Interviewer: What surface of the target does the binder cover?

Designer: A helical stretch, the face of the neighboring strands and the loops around them. The target is an archaeal protein containing a Phage-Barnase-EndoU-ColicinE5/D-RelE like nuclease 2 domain, and the binder is a nanobody. Every structure and binding change here is a computer prediction, not an observation.

Interviewer: I number each chain sequentially, without an antibody scheme.

The target: MTYIFEITDKNKKKIHLTTERLKHIQRHPRMHDPIENIKDALKNPLTIRIEDDESVLYFYKEFKQMPQSERYLLVSVKYLKEEGFVVTSFFTNRITGETWKTK

The starting nanobody: QVQLQESGGGVVGPGGSLRLACAFSGRDIRDFEMAWFRQTPGEERDFVAAIIGSDSTTSYGDFVEGRFTITRDNAKNTVNLQMNFLKPEDTADYYCAAYDLDVLSEPYEYWGQGTQVTVSS

Folding the sequences together gives this model.
């Protein structure tokens, strides 16, 4: 497992992006060079959302220069104990899930 | 043991509609990012659409232009692509793909065999 980066998220947890996950992410539109946008979303999200899997958080960042159909960058992070891994990321037109709150 | 099986391809005239389906088996579809790609001979696969999460967060390729809708049925373990207003340039083999969200999984991705969509002018 080769890390592209390790960064501390808004919640003081280490988050990793691997080479394999980056290759997957790059298959999405406008995700050819996504690393700085992903880091920005992890550090300065508009909102963090959660759904039924409590080990996964969805970080959303608004990019107002993008078309409405792609206004938000989603970064999905799976947490294992005190560290997380970016599992996918792409631009989307809406924010889903419930607002996640630190306990 | 993960398997993907596409269906619903066929021949239609310009402006027509098709609904593609992908049957996913072996694992729970909720653990995957599900996607559609398309390919013409001699070219790389083009991203069509992806879907993740229980509330269905989606992404679409530029050429879709609001004409296609990806949906997922977690109870049936299926993903669908509704394609409307089809154009001759939409002619391609359409592939269902599943990308495993488990950070420790190998392999990370699975592909179906494809289903042909032909839009004749």
């Amino acid at each position: 497992m080769t890390y592209i980066f390790e960064i501390t998220d808004k919640n003081k947890k280490k988050i990793h992006l691997t080479t394999e996950r980056l290759k997957h992410i790059q298959r999405h539109p406008r995700m050819h060079d996504p690393i700085e946008n992903i880091k920005d979303a992890l550090k300065n999200p508009l909102t963090i959302r959660i759904e039924d899997d409590e080990s996964v958080l969805y970080f959303y960042k608004e990019f107002k220069q993008m078309p409405q159909s792609e206004r938000y960058l989603l970064v999905s992070v799976k947490y294992l104990k005190e560290e997380g891994f970016v599992v996918t990321s792409f631009f989307t037109n809406r924010i889903t899930g419930e607002t996640w709150k630190t306990k | 043991q993960v398997q993907l099986q596409e269906s619903g391809g066929g021949v239609v005239g310009p402006g027509g509609s098709l609904r593609l389906a992908c049957a996913f088996s072996g694992r729970d579809i909720r653990d995957f990012e599900m996607a559609w790609f398309r390919q013409t001979p001699g070219e790389e696969r083009d991203f069509v659409a992806a879907i993740i999460g229980s509330d269905s967060t989606t992404s679409y390729g530029d050429f879709v232009e609001g004409r296609f809708t990806i949906t997922r049925d977690n109870a049936k373990n299926t993903v669908n692509l509704q394609m409307n207003f089809l154009k001759p340039e939409d002619t391609a083999d359409y592939y269902c793909a599943a990308y495993d969200l488990d950070v420790l999984s190998e392999p990370y991705e699975y592909w179906g065999q494809g289903t042909q969509v032909t839009v004749s002018s």

Mutations are always in the binder. Take p.Tyr99His, p.Leu101Ile and p.Val103Ile in CDR3. Tyr99 hydrogen-bonds to target Arg21 and lies against His24, Leu101 touches target Val87, and Val103 meets target Lys78, Leu80 and Phe85. What do they do to the complex's modelled strength?

Designer: They are predicted to weaken it greatly. No reliable pose emerges, so the cause is unclear, however conservative the swaps look.

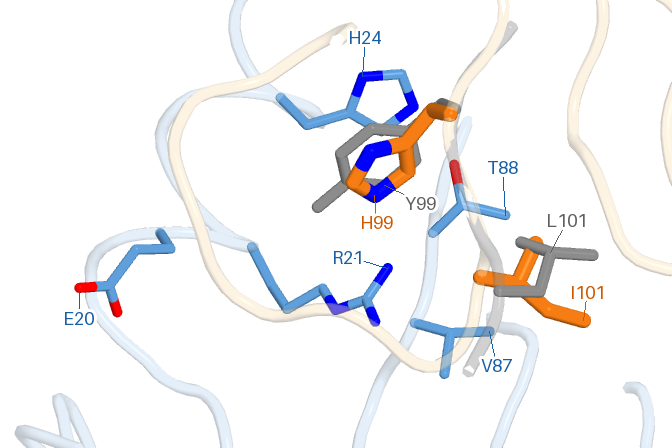
The mutations p.Tyr99His and p.Leu101Ile, overlaid on the earlier pose near target Arg21, His24 and Val87, with old side chains gray, new ones orange and target residues blue. Throughout, dashed lines are the polar contacts of just the one model drawn; the description keeps to bonds found in a majority of the models.

Interviewer: Consider p.Arg30Asp, p.Ser59Asn and p.Leu101Arg. Arg30 in CDR1 grazes target Asp52, Ser59 in CDR2 rests on target Phe90, and Leu101 on target Val87. Is this candidate expected to retain, exceed or fall short of the starting binding?

Designer: It falls far short in the prediction, with no dependable pose. Arginine may be unwelcome beside greasy Val87, but that is a guess.

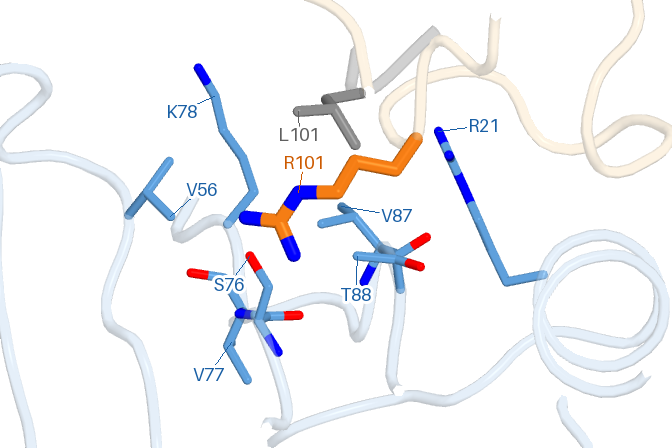
The mutation p.Leu101Arg, overlaid on the earlier pose near target Arg21, Lys78 and Val87.

Interviewer: Now p.Ser54Leu and p.Thr57Val in CDR2, with p.Tyr99Phe. Ser54's backbone bonds to target Glu51. Thr57 hydrogen-bonds to target Tyr60 and Thr96 and touches Phe90 and Thr92, while Tyr99 bonds to target Arg21. If built, would this beat the running best?

Designer: Most likely, yes. Predicted binding improves, and all three mutations carry forward. Leu54 keeps the backbone bond and leans on target Glu51 and Asp52. Val57 nestles among target Leu74, Phe90, Thr92 and Thr96, and Phe99 lies against target His24 and Arg27. Each sheds a hydroxyl, so nonpolar packing plausibly outweighs the lost bonds, though none earns separate credit.

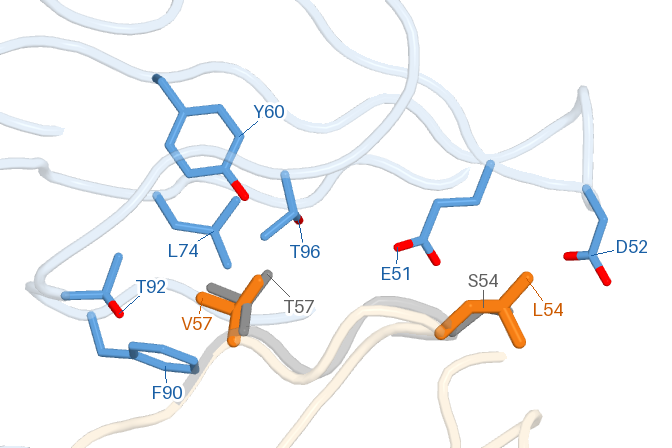
The mutations p.Thr57Val and p.Ser54Leu with target Glu51, Asp52, Leu74 and Phe90.

Interviewer: Take p.Glu33Val, p.Leu101Tyr and p.Glu109Phe. Glu33 in CDR1 hydrogen-bonds to target His24, His28 and Thr88, Leu101 touches target Val87, and Glu109 in CDR3 forms a salt bridge with target Arg27. Is this candidate predicted to bind more tightly, and so worth synthesizing?

Designer: No, it is predicted to bind far worse. The pose is too uncertain to read, but valine cannot make Glu33's side-chain hydrogen bonds, which may contribute.

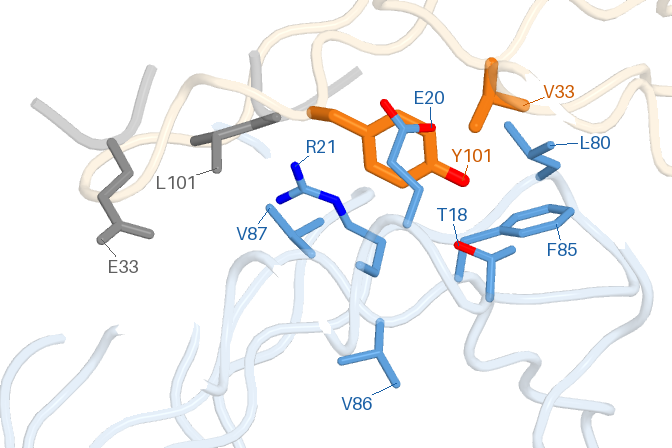
The mutations p.Leu101Tyr and p.Glu33Val, with target Arg21, Phe85 and Val87.

Interviewer: Ser59 rests on target Phe90, and Phe99 on target His24 and Arg27. Do p.Ser59Asp and p.Phe99Asn weaken or strengthen predicted binding?

Designer: They weaken it, by prediction. Asp59 bonds to target His28, and Asn99 to target Arg21 and His24. However, Asp59 brings negative charge near target Glu70, and the ring at 99 is gone. Those costs may exceed the gains.

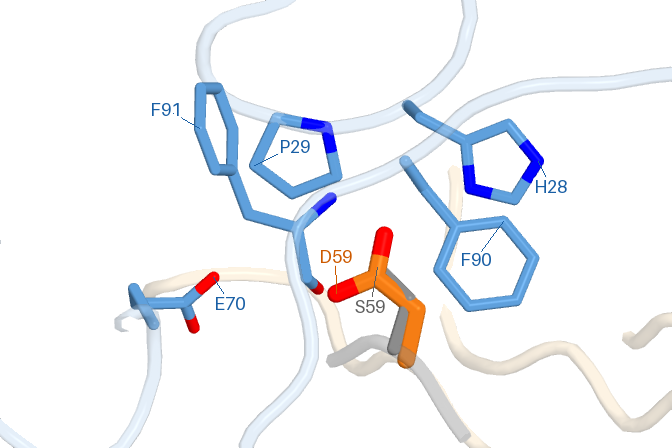
The mutation p.Ser59Asp with target His28, Glu70 and Phe90.

Interviewer: In CDR3, Tyr108 lies on target Glu20 and Arg21, bonding to Glu20's backbone, and Glu109 pairs with target Arg27. What would you anticipate from p.Tyr108Lys and p.Glu109Trp?

Designer: A decline in predicted binding. Lys108 finds no lasting partner, while Trp109 settles against target His24 and Arg27. Losing the tyrosine's packing and adding positive charge near target arginines could both hurt.

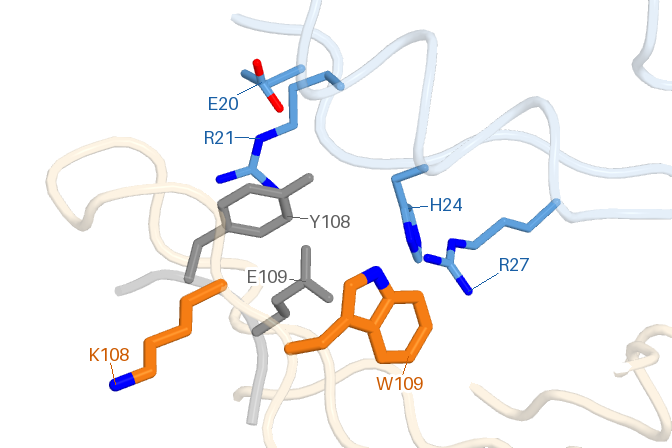
The mutations p.Tyr108Lys and p.Glu109Trp with target Glu20, Arg21, His24 and Arg27.

Interviewer: Val57 sits in the target's Leu74 and Phe90 patch, Thr58's backbone bonds to target Thr92, and Val103 touches target Phe85. What do p.Val57Phe, p.Thr58Ile and p.Val103Leu do to the complex?

Designer: They weaken it sharply in the model. Phe57 reaches target Tyr58 but leaves Thr92, and Ile58 loses the backbone bond. Leu103 adds contact with target Arg21 and Val87, so I suspect the trouble is extra bulk displacing CDR2.

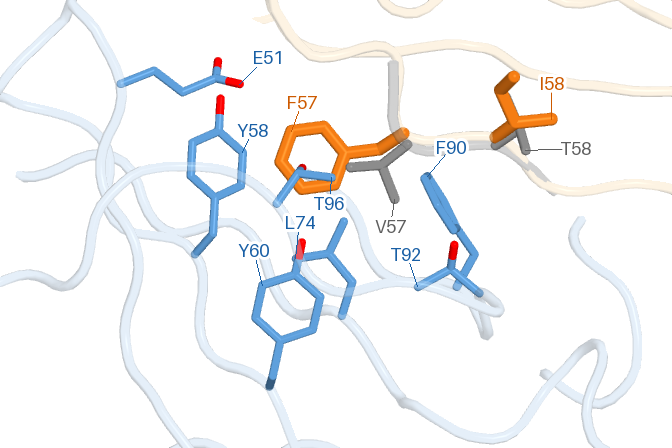
The mutations p.Val57Phe and p.Thr58Ile with target Tyr58, Leu74, Phe90 and Thr92.

Interviewer: Ile52 in CDR2 and Val57 both touch target Phe90. With p.Ile52Gln and p.Val57Trp, is computed binding retained, exceeded or reduced?

Designer: Greatly reduced, the prediction says, and no credible pose appears. Glutamine may be too polar for this patch, and tryptophan too large.

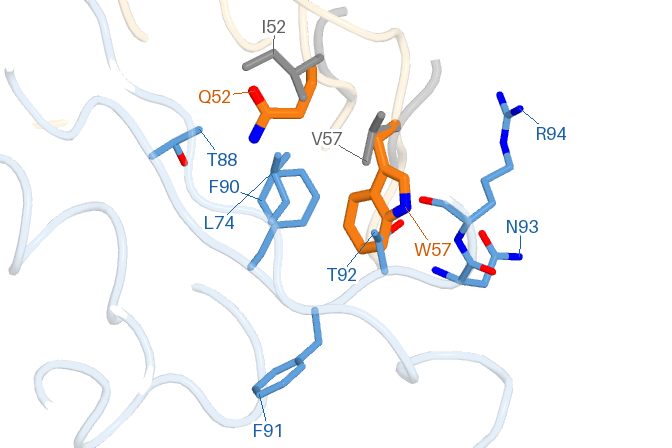
The mutations p.Val57Trp and p.Ile52Gln, overlaid on the earlier pose near target Leu74, Phe90 and Thr92.

Interviewer: Leu54 leans on target Glu51 and Asp52, and Phe99 on target His24 and Arg27. Would a candidate with p.Leu54Phe and p.Phe99Ser beat the running best?

Designer: Probably not; it is expected to fall far short. Phe54 keeps leucine's contacts, whereas Ser99 trades the ring's packing for a hydrogen bond to target Arg21. That makes position 99 the likelier culprit.

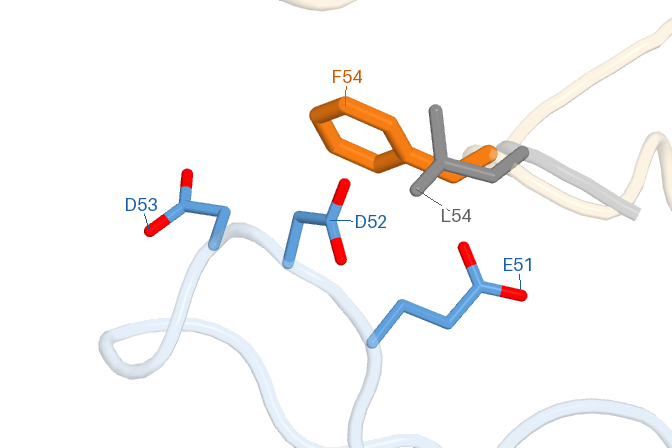
The mutation p.Leu54Phe with target Glu51, Asp52 and Asp53.

Interviewer: In the running best, binder Arg30 forms a salt bridge with target Asp52, Ser59 touches target Phe90, and Glu109 pairs with target Arg27. Are p.Arg30Lys, p.Ser59Tyr and p.Glu109Tyr worth making?

Designer: No, expect much weaker binding. Lys30 holds no partner. Tyr59 bonds to target His28 and Tyr109 to target His24, but Tyr59 leaves Phe90, and CDR2 loses backbone bonds to target Arg94. The rings may push the binder out of position.

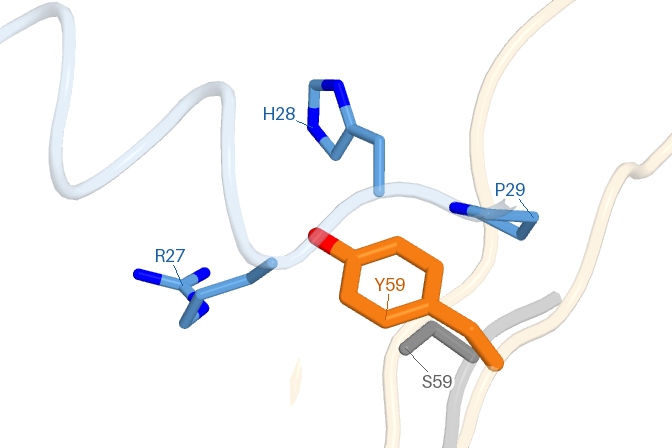
The mutation p.Ser59Tyr with target Arg27, His28 and Pro29, the old binder overlaid on the new pose.

Interviewer: Asp28 in CDR1 has no stable partner. Asp55 in CDR2 makes backbone bonds to target Glu51 and Arg94 and touches Thr96, with its charge near Glu51. Do p.Asp28Ser and p.Asp55Gly weaken or strengthen modelled binding?

Designer: They strengthen it in the prediction, and both join the running best. Ser28 also sits free. Gly55 keeps the bond to Glu51, though it and binder Ser56 lose their bonds to Arg94. Relief of charge repulsion is a plausible reason, although the mutations are not separated.

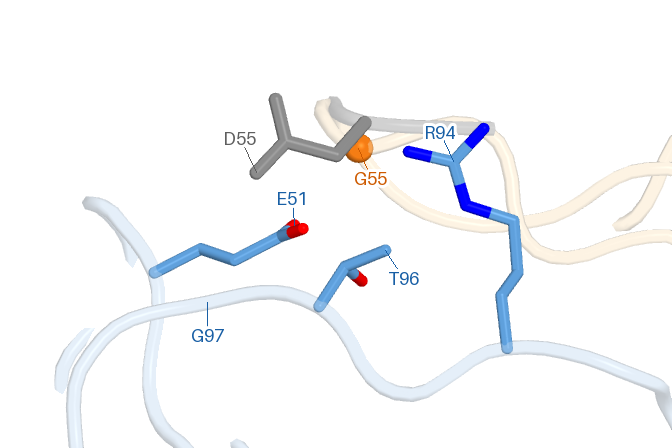
The mutation p.Asp55Gly with target Glu51, Arg94 and Thr96.

Interviewer: Ile52 touches target Phe90, Leu54 leans on target Glu51 and Asp52, and the backbones of Leu54 and Gly55 bond to Glu51. What would you anticipate from p.Ile52Leu, p.Leu54Tyr and p.Gly55Asp?

Designer: A steep predicted decline. Leu52 still meets Phe90, but Tyr54 swings over to target Tyr58, and both bonds to Glu51 disappear. Asp55 again puts like charges together, which fits the repulsion idea.

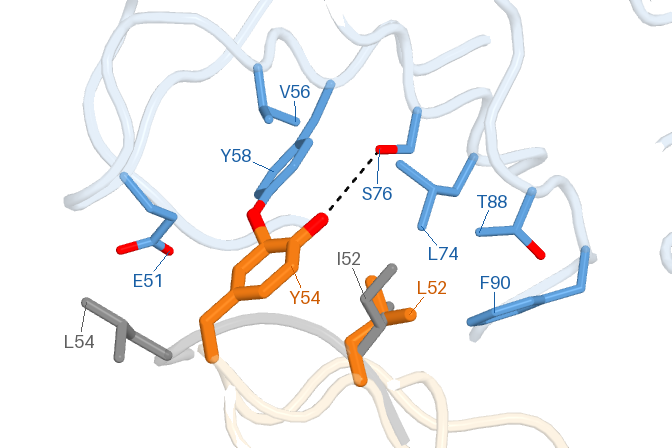
The mutations p.Ile52Leu and p.Leu54Tyr with target Glu51, Tyr58 and Phe90.

Interviewer: Take p.Ile52Arg, p.Thr58Pro and p.Tyr108Met. Ile52 touches target Phe90, Thr58 bonds to target Thr92, and Tyr108 lies on target Glu20 and Arg21. What happens to the complex's predicted strength?

Designer: It drops heavily in the model. Arg52 gains a salt bridge with target Glu51 but abandons Phe90, and Leu54 loses its hold on Glu51. Pro58 keeps the backbone bond, while Met108 keeps the packing without tyrosine's hydrogen bond. The new salt bridge seems poor compensation.

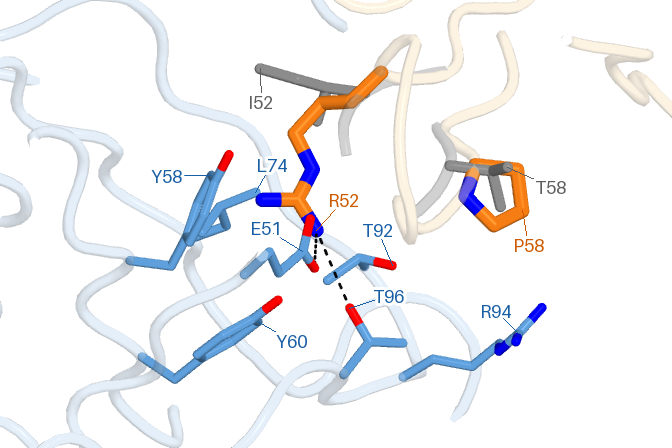
The mutations p.Ile52Arg and p.Thr58Pro with target Glu51, Tyr58, Leu74 and Thr92.

Interviewer: Glu33 bonds to target His24, His28 and Thr88, and Val57 fills the patch by target Phe90. Are p.Glu33Leu and p.Val57Gly expected to retain, exceed or fall short of the running best's binding?

Designer: They are predicted to fall far short. Leu33 touches Thr88 without those bonds, and Gly57 only brushes target Phe90 and Thr96. A polar anchor and a nonpolar one appear to go together.

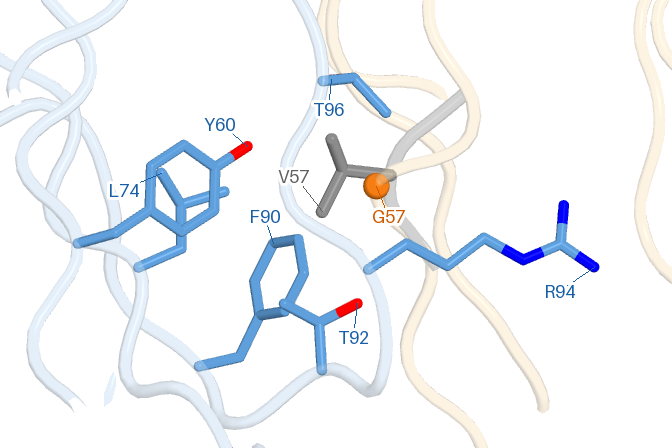
The mutation p.Val57Gly with target Leu74, Phe90, Thr92 and Thr96.

Interviewer: Glu33 has those same bonds, and Phe99 lies on target His24 and Arg27. Would p.Glu33Val with p.Phe99Trp beat the running best?

Designer: Probably not; computed binding is far weaker, with no trustworthy pose. Glu33 is again a suspect, so tryptophan cannot be judged alone.

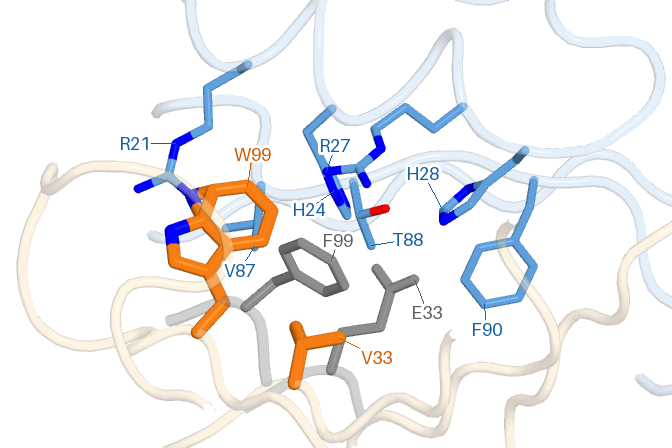
The mutations p.Phe99Trp and p.Glu33Val with target His24, Arg27, His28 and Thr88.

Interviewer: Ser56 in CDR2 grazes target Arg94, Leu104 in CDR3 touches target Leu80, and Glu109 pairs with target Arg27. Is a candidate with p.Ser56Gly, p.Leu104Gly and p.Glu109Asp worth synthesizing?

Designer: Yes, likely worth it. Predicted binding improves, and all three carry forward. Gly56 and Gly55 make backbone bonds to target Arg94, and Val57 reaches target Tyr58, perhaps because glycine lets the loop settle closer. Gly104 only skims target Arg21 and Asp109 has no steady partner, so the contacts don't explain their part. The Arg27 salt bridge appears dispensable.

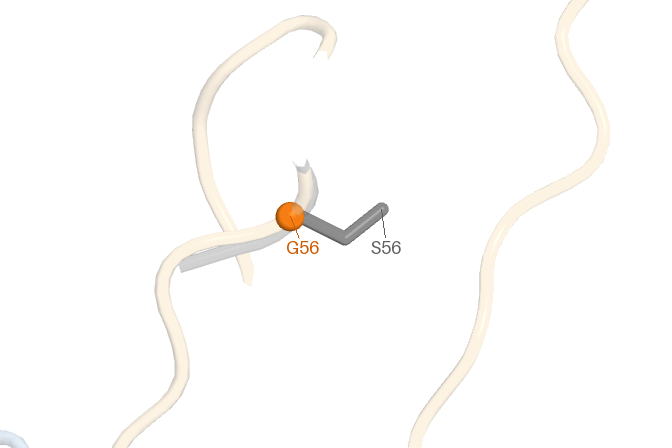
The mutation p.Ser56Gly, with no target residue close enough to be drawn.

Interviewer: Ser59 now touches target Phe90 and bonds to Phe91's backbone. In CDR3, Asp100 grazes target Arg21 and Glu106 grazes target His24. Do p.Ser59Met, p.Asp100Lys and p.Glu106Gln weaken or strengthen computed binding?

Designer: The model says they weaken it. Met59 touches target Pro29, Phe90 and Phe91 but loses serine's bond, and Gln106 sits free. Lys100 gains a backbone bond to Arg21 while Leu101 loses one. Added positive charge near that arginine may also cost something.

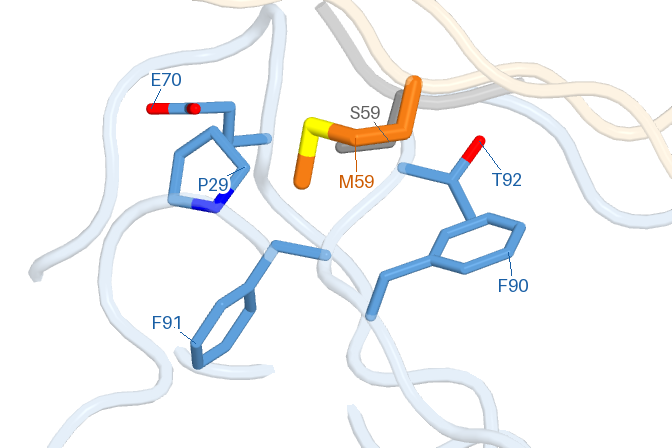
The mutation p.Ser59Met with target Pro29, Phe90 and Phe91.

Interviewer: Ser59 has the same partners, and Gly104 skims target Arg21. Pro107 in CDR3 makes a backbone bond to target His24 and touches Arg27. What would you anticipate from p.Ser59Phe, p.Gly104Met and p.Pro107Ile?

Designer: A large predicted decline, without a reliable pose. Added bulk or the loss of proline's rigidity might be responsible.

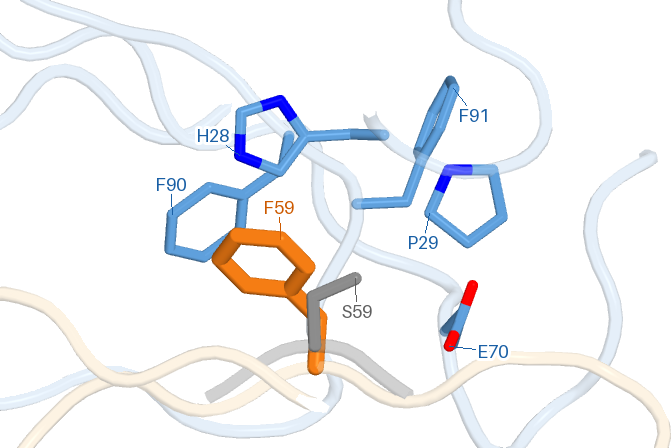
The mutation p.Ser59Phe, overlaid on the earlier pose near target His28, Pro29 and Phe90.

Interviewer: Which design comes out best overall?

Designer: The one carrying p.Asp28Ser, p.Ser54Leu, p.Asp55Gly, p.Ser56Gly, p.Thr57Val, p.Tyr99Phe, p.Leu104Gly and p.Glu109Asp. It is predicted to bind far better than the start, with a confidently modelled interface.

Its sequence: QVQLQESGGGVVGPGGSLRLACAFSGRSIRDFEMAWFRQTPGEERDFVAAIIGLGGVTSYGDFVEGRFTITRDNAKNTVNLQMNFLKPEDTADYYCAAFDLDVGSEPYDYWGQGTQVTVSS

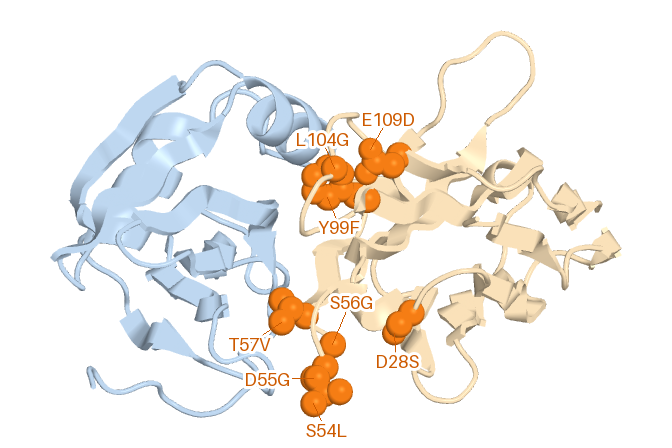
The whole final complex, with the target pale blue, the binder pale orange and side chains that differ from the start as orange spheres.

Interviewer: So what does this target want from a binder?

Designer: The predictions favor moderate nonpolar side chains on the target's Phe90 patch, namely binder Ile52 and Val57, with small Ser59 and Thr58's backbone bond alongside. Near target Glu51 and Arg94, they favor Leu54 followed by glycines that bond through the backbone.

On the helical side, they favor Glu33 bonding to target His24, His28 and Thr88, and Phe99 against target Arg21 and His24. Binder Leu101 covers target Val87, while Pro107 and Tyr108 meet target His24 and Arg27. Framework Phe37 and Phe47 touch target Arg27, His28 and Pro29, and binder Asp62 and Asp102 pair with target Arg30 and Lys78, though none of those four is varied.

Since mutations come in groups, single-position advice is an inference. Still, the predictions argue against acids near target Glu51 or Glu70, nonpolar replacements for Glu33, aromatics or glycine at 57, anything larger than serine at 59, and small polar residues at 99. A new hydrogen bond or salt bridge seems a poor trade when it displaces good packing.